# Designing a nanobody against a Pseudomonas fimbrial protein

Target, fimbrial protein from Pseudomonas: MKALLCTALILVSAYSHGQEITIDEVSAPRTIRLVNHDSAASYFRVKFADLPRTLSAAPMKLEQLSWNATRYPYANVTEQLEVCYYPYGEGRGQVKICDDALPGAAGTSSKFNSLRFGHESTVQIIHKIQGDRQTISPAGNDMISLRIAYQ

Starting nanobody, numbered sequentially: QVQLQESGGGLVQAGGSLRLSCAASGTISIIKAMGWYRQAPGKERELVAGIGIIGHAKYADSVKGRFTISRDNAKNTVYLQMNSLKPEDTAVYYCAVRRRSYSFDESSVDYWGQGTQVTVSS

Predicted structure:
């Protein structure tokens, strides 16, 4: 008997690795009545009622956060973008992880990898605008994609 | 209500190509995910390919490198380009759409197409 078939047993143990889902969401930041500076955000809050019931009790992690951000397409404004993740949801004293990003562009960041994902977890895309008095509207929507690992 | 109009199925020789299309219409909010499942006789329905709103695609291992999924968000239409077709690709192909935040889990599909037959002869 070729006992070296133990290598096949090692391959069998790999079958127990976790699974993944992808959650895509879309939101739009508000129209801004700009005076000198202001900000507008898109919020993406996870509610367990929106997840399959088979996942409602399972521990989950955010493996990757990707986005496609809109912009305020006005020549006389300066726009900066920040993407933030709240693993435990918004609230005083709650954990918040942020990274800078480009308005009107797609992106990802390793700062968000393998963080907790669960009830009330929230992604925020923040548009920070400076410019003269005017009313400005976004060109489109902010969009995100969350790659979620679970067991 | 969402209506799904599938097209592009048919009979093709092994090694050939087909392009499936599925247009979603009706009272539609933004569709978060779109994709294709297939079911051969006597087998369970399986995911072939799916695509999220920002264009990230997922493929079954058996079709990687041969099939390409794409979507046109303005038209709410998903496409499946099937190249290098094999007899084992013979199945009814179903368009699937989701309006919720979940992707590609069969139990969270909101609307199914009626199916289109793809038959690959040797």
């Amino acid at each position: 008997m070729k006992a070296l078939l133990c290598t096949a047993l090692i391959l069998v143990s790999a079958y127990s690795h976790g699974q993944e889902i992808t959650i895509d969401e879309v939101s739009a930041p508000r129209t801004i009545r700009l005076v000198n500076h202001d900000s507008a955000a898109s919020y993406f809050r996870v509610k367990f009622a929106d997840l399959p019931r088979t996942l409602s009790a399972a521990p989950m992690k955010l493996e990757q956060l990707s986005w496609n951000a809109t912009r305020y397409p006005y020549a006389n404004v300066t726009e900066q973008l920040e993407v933030c993740y709240y693993p435990y949801g918004e609230g005083r004293g709650q954990v918040k992880i942020c990274d800078d990003a480009l308005p009107g562009a797609a992106g990802t960041s390793s700062k968000f990898n393998s963080l907790r994902f669960g009830h009330e977890s929230t992604v925020q895309i923040i548009h920070k605008i400076q410019g003269d008095r005017q009313t400005i509207s976004p060109a489109g929507n902010d969009m995100i994609s969350l790659r979620i690992a679970y067991q | 209500q969402v209506q799904l109009q599938e097209s592009g199925g048919g009979l093709v020789q092994a090694g050939g190509s087909l392009r499936l299309s599925c247009a979603a219409s009706g009272t539609i909010s933004i569709i978060k995910a779109m994709g294709w499942y297939r079911q051969a006789p006597g087998k369970e329905r399986e995911l072939v390919a799916g695509i999220g709103i920002i264009g990230h695609a997922k493929y079954a291992d058996s079709v990687k490198g041969r099939f390409t999924i794409s979507r046109d968000n303005a038209k709410n239409t998903v496409y499946l380009q099937m190249n290098s077709l094999k007899p084992e690709d013979t199945a009814v192909y179903y368009c699937a759409v989701r309006r919720r935040s979940y992707s590609f889990d069969e139990s969270s599909v909101d609307y199914w197409g009626q199916g289109t037959q793809v038959t690959v002869s040797s």

All structures and changes in binding here are computational predictions, not measurements.

1. Q: How does the starting nanobody respond to Ile53Asn, Ile54Asn, Tyr102Ile and Ser103Tyr?

A: The modelled interaction gets much weaker. In CDR2, Ile53 originally rests against target Asp24 and Met143, and Ile54 against target Ser66, Asn68, Met143 and Ser145. In CDR3, Tyr102 hydrogen-bonds to the target backbone at Asp50 and Leu51. The variant cannot be placed reliably. Polar asparagines may suit the methionine patch poorly, but no mutation is tested alone.

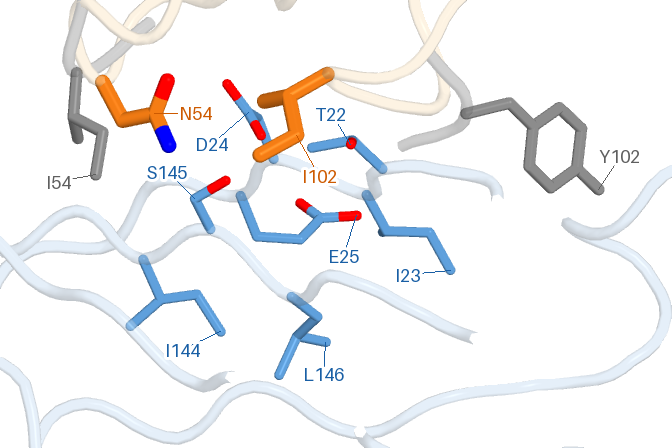
Ile54Asn and Tyr102Ile overlaid on the earlier pose near target Thr22 to Glu25, with old side chains gray, new ones orange and target residues blue. In every panel, a dashed line is a polar contact in that particular model; the text counts only contacts that most of the models share.

2. Q: What do Ile54Thr, Tyr102Trp and Ser103Asn do to the starting design?

A: They greatly weaken the modelled interaction, leaving no dependable pose. Threonine makes position 54 more polar, tryptophan lacks tyrosine's hydroxyl, and asparagine replaces a serine that hydrogen-bonds to target Thr22. Any of these could contribute.

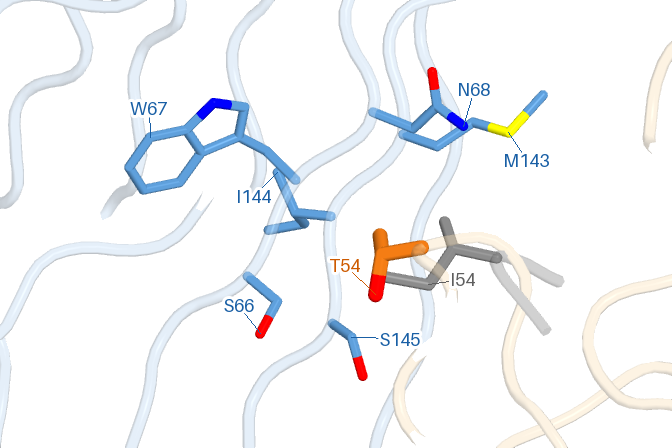
Ile54Thr beside target Ser66 to Asn68 and Met143 to Ser145.

3. Q: What follows from Lys32Arg, His56Asn and Ser101Asn?

A: The modelled interaction becomes much stronger, making this the incumbent. In CDR1, Arg32 keeps the salt bridge to target Glu25 and adds packing and a hydrogen bond to the backbone at target Asp24, plausibly because its broad guanidinium group can serve several acceptors. Asn101 trades serine's bonds with target Asp24 and Glu25 for the backbone of target Asp50, while position 56 stays in light contact.

The nanobody also shifts. Tyr102 leaves target Leu51 and Pro52 to pair backbones with target Thr22, and Ile30 leaves target Val26. The gain belongs to the set as a whole.

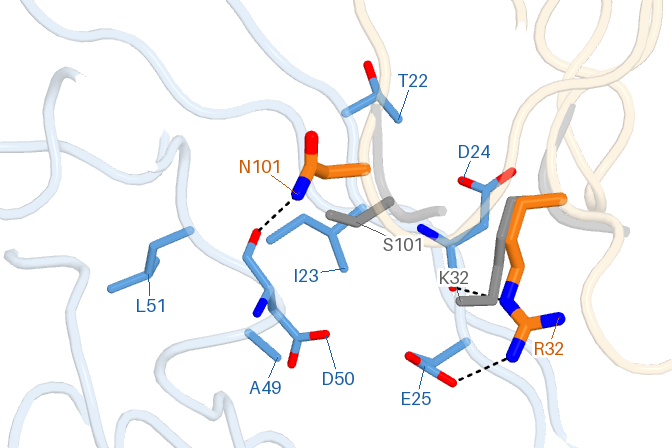
Ser101Asn and Lys32Arg near target Asp24, Glu25 and Asp50, with the old binder overlaid on the new pose.

4. Q: How do Ile54Leu, Arg100Ser, Asn101Pro and Tyr102Ser affect the incumbent?

A: A much weaker modelled interaction results. The pose moves, and although Leu54 stays on roughly the same patch, Ser100 gives up arginine's contact with target Ala49. Pro101 pairs backbones with target Asp24, but Ile53 loses its bond to that residue, and Ser102 abandons target Thr22 for the backbone of Asp50. The new contacts apparently cannot replace the old.

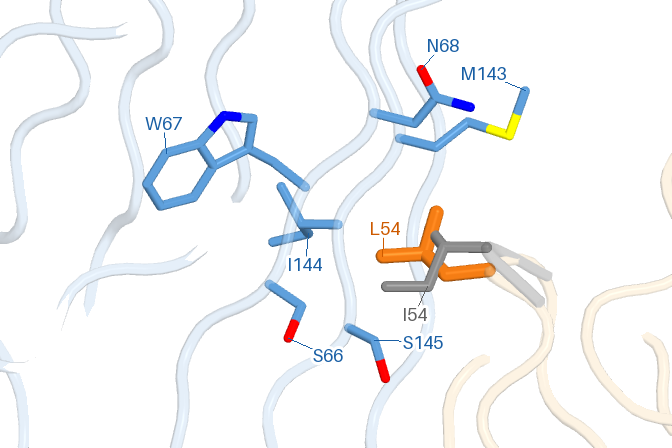
Ile54Leu among target Ser66, Trp67, Asn68 and Met143.

5. Q: What does Tyr102Leu do alone?

A: It makes the modelled interaction much weaker. Tyr102 lies against target Thr22 and Asp24, pairing backbones with the former and hydrogen-bonding to the latter. Leucine only grazes Thr22. Even a backbone bond can thus depend on the side chain, perhaps through the shape the loop adopts.

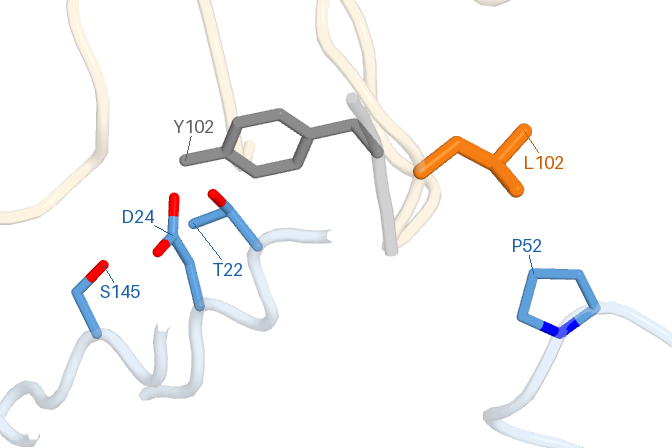
Tyr102Leu with target Thr22, Asp24, Pro52 and Ser145.

6. Q: What happens with Ile53Val, Ile54Val, Tyr102Gly and Ser108Asn?

A: The modelled interaction gets stronger, and all four mutations carry forward. Val53 keeps isoleucine's contacts and adds target Val26, while Val54 exchanges target Asn68 for Trp67. Position 108 has no lasting contact before or after.

Gly102 loses tyrosine's side-chain contacts but, unlike leucine, preserves the backbone bond to target Thr22, suggesting that this bond matters more than the ring. Nearby, Arg98 gains a hydrogen bond to target Thr22, and Asn101 settles against target Ile23, now bonding to the target backbone at Asp24 instead of Asp50. Glycine may allow this rearrangement, though its effect is not isolated.

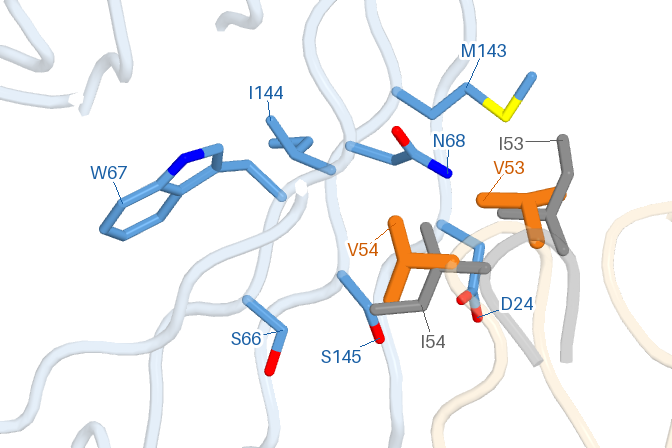
Ile54Val and Ile53Val near target Asp24, Trp67 and Met143.

7. Q: How does this incumbent fare with Val54Lys, Asn101Met, Gly102His and Ser103Phe?

A: Its modelled interaction weakens sharply, and no reliable pose emerges. Lysine brings charge to a partly nonpolar patch, methionine cannot reproduce Asn101's hydrogen bonds to target Asp24, Glu25 and Asp50, and the new rings may crowd the target strand around Thr22. These remain possible causes only.

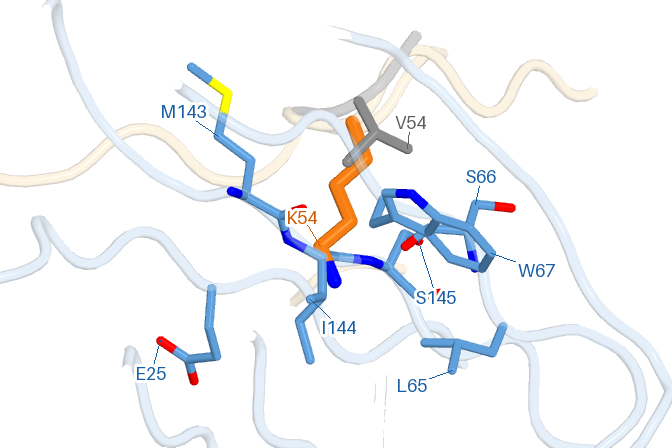
Val54Lys overlaid on the earlier pose beside target Ser66, Trp67 and Met143.

8. Q: What is the effect of Phe104Tyr?

A: The modelled interaction strengthens, and Tyr104 joins the incumbent. Phenylalanine has no persistent target contact, whereas tyrosine brushes target Thr22, and Asn101 gains packing against target Asp50. The added hydroxyl may help position CDR3, but such small contact changes do not fully explain the gain.

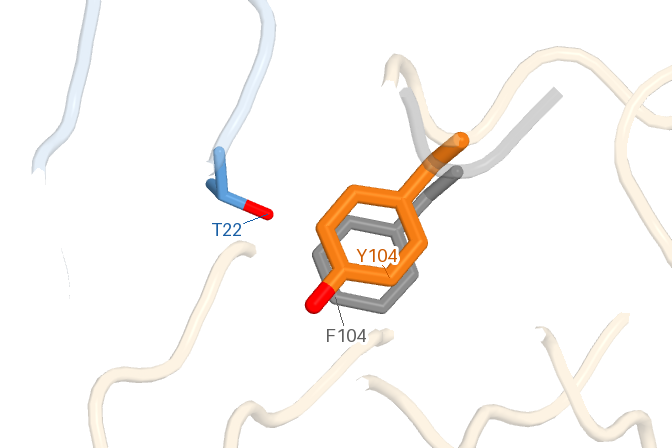
Phe104Tyr next to target Thr22.

9. Q: Where do Lys58Tyr, Asn101Pro and Tyr104Ile lead?

A: To a much weaker modelled interaction, with no trustworthy placement. Tyrosine lacks the charge for Lys58's salt bridge to target Glu20, proline cannot donate hydrogen bonds as Asn101 does, and isoleucine removes the ring at 104. Their separate costs are unknown.

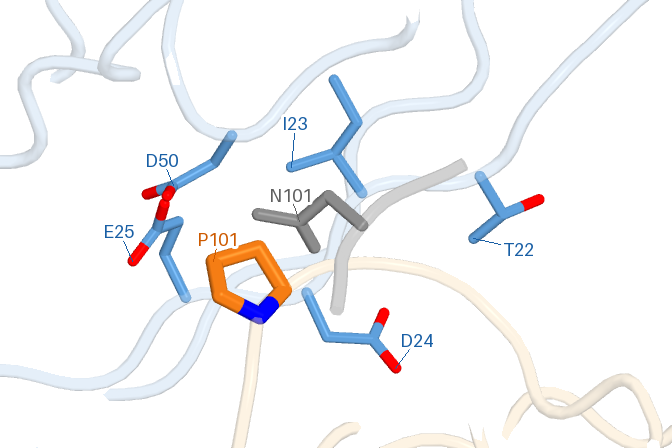
Asn101Pro with target Thr22 to Glu25 and Asp50.

10. Q: What comes of Arg32Lys, Arg98Leu, Asn101Pro and Gly102Leu?

A: The modelled interaction is far weaker. Lys32 retains the salt bridge to target Glu25 but not the bond to the Asp24 backbone. Both leucines lose hydrogen bonds to target Thr22, Pro101 offers only packing, and Lys58 parts from target Glu20. Although Arg100 gains a bond to the backbone of target Asp50, the result suggests that this polar strand needs more than nonpolar contact.

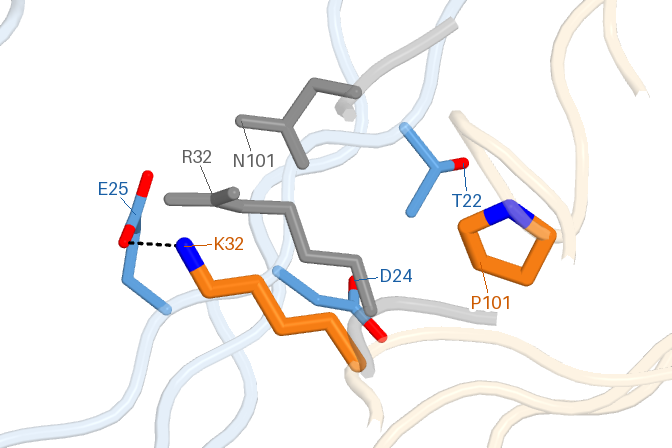
Asn101Pro and Arg32Lys near target Thr22, Asp24 and Glu25, with the old binder overlaid on the new pose.

11. Q: How does a variant with Arg32Gly, Gly52Ala, Asn56Arg and Gly102Thr compare with the incumbent?

A: It has a much weaker modelled interaction and an uncertain pose. Gly32 has no side chain to reach target Glu25, and a long arginine replaces Asn56, which in the incumbent hydrogen-bonds to target Ser145. Enlarging the glycines may also crowd target Asp24 and Thr22.

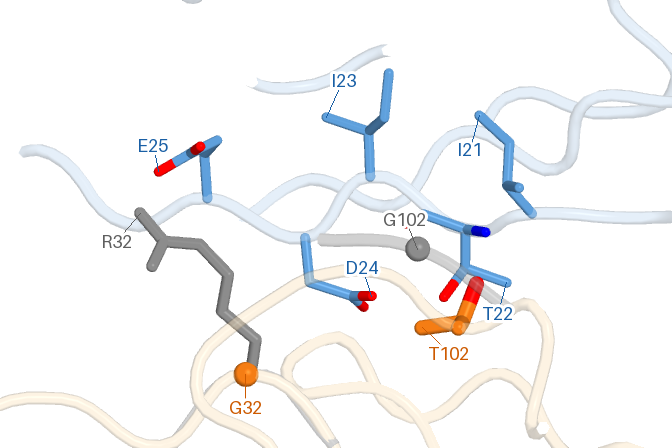
Gly102Thr and Arg32Gly overlaid on the earlier pose along target Ile21 to Glu25.

12. Q: What is the effect of Tyr104Asn?

A: The modelled interaction weakens greatly, and the nanobody has no convincing pose. Losing a faint contact with target Thr22 hardly explains this, since phenylalanine supports a pose without it. An aromatic ring here may instead help hold CDR3 in shape.

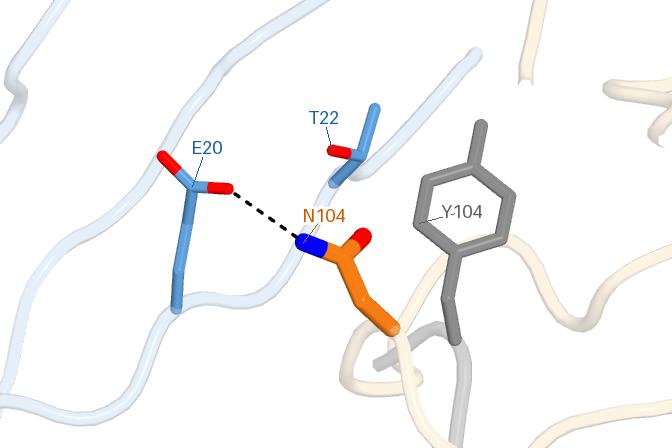
Tyr104Asn near target Glu20 and Thr22.

13. Q: What do Gly52Asn, Val54Phe, Asn101Val and Gly102Ser do together?

A: They leave the modelled interaction far weaker, with the pose unresolved. Gly52 sits by target Asp24, and Val54 against target Trp67, Met143 and their neighbours, so larger residues may not fit. Val101 also lacks the amide that suits the target's acidic groups.

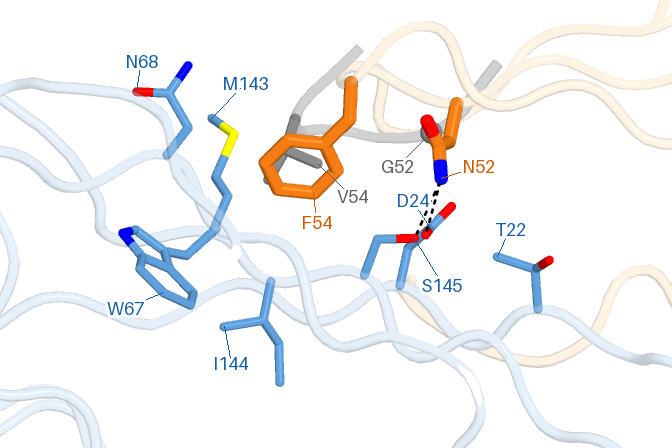
Val54Phe and Gly52Asn beside target Asp24, Trp67 and Met143.

14. Q: What about Gly52Ala, Lys58Arg, Asn101Leu and Gly102Ala?

A: The modelled interaction gets much weaker, and there is no reliable pose from which to read new contacts. Arginine keeps the charge that pairs with target Glu20, so likelier causes are nonpolar Leu101 among acidic target residues, or alanines restricting the loops where glycines allow close approach.

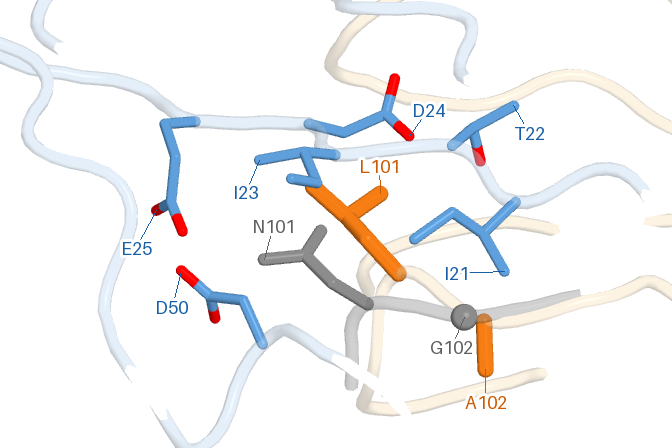
Asn101Leu and Gly102Ala overlaid on the earlier pose near target Thr22, Asp24, Glu25 and Asp50.

15. Q: How does the incumbent respond to Arg32His, Val54Ile and Gly102Ser?

A: Its modelled interaction becomes much weaker. Ile54 covers valine's patch, and Ser102 keeps the backbone bond to target Thr22. His32, probably uncharged, still touches target Asp24 and Glu25 but loses arginine's hydrogen bond and salt bridge. Arg100 takes over the bridge to Glu25, yet Lys58, Arg98 and Asn101 lose their bonds to target Glu20, Thr22 and Asp24, respectively. Backbone pairing at 102 appears insufficient without this surrounding network.

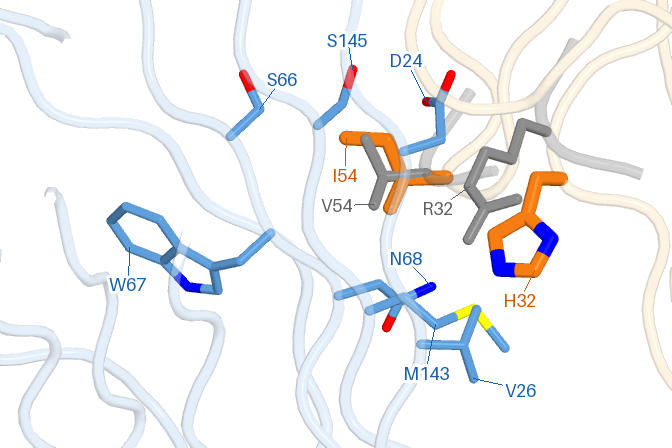
Val54Ile and Arg32His with target Asp24, Val26, Trp67 and Met143.

The best design comes from trial 8 and has a far stronger modelled interaction than the start. It carries Lys32Arg, Ile53Val, Ile54Val, His56Asn, Ser101Asn, Tyr102Gly, Phe104Tyr and Ser108Asn.

Final nanobody: QVQLQESGGGLVQAGGSLRLSCAASGTISIIRAMGWYRQAPGKERELVAGIGVVGNAKYADSVKGRFTISRDNAKNTVYLQMNSLKPEDTAVYYCAVRRRNGSYDESNVDYWGQGTQVTVSS

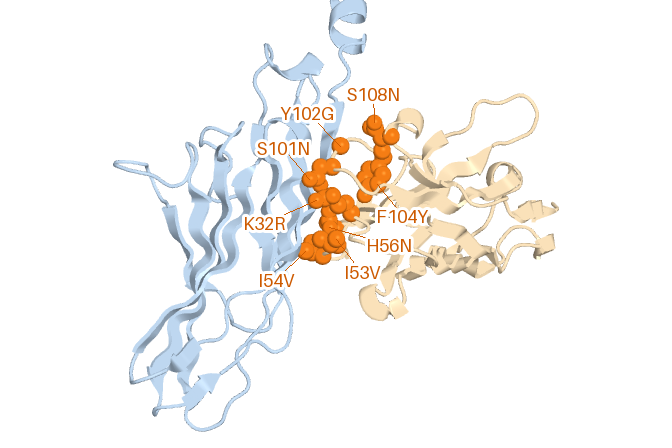
The final complex, with the target pale blue, the binder pale orange and side chains that differ from the start as orange spheres.

The predictions favor a binder that meets the target's acidic Glu20 to Val26 strand with positive charges and hydrogen bonds. Arg32 engages target Asp24 and Glu25, Lys58 pairs with target Glu20, and Arg98 bonds to target Thr22. The amide-bearing Asn101 links that strand to target Asp50, while Gly102 pairs backbones with target Thr22.

They also favor compact nonpolar side chains at binder positions 53 and 54 around target Met143, flanked by Ile30 on target Val26 and Asn56 on target Ser145. Position 104 does best with an aromatic ring, preferably tyrosine.

The clearest things to avoid are leucine at 102 and asparagine at 104, each tested alone. Combined mutations argue more tentatively against losing the charge at 32, enlarging Gly52, putting polar or aromatic residues at 54, or replacing Asn101 with proline or another nonpolar residue.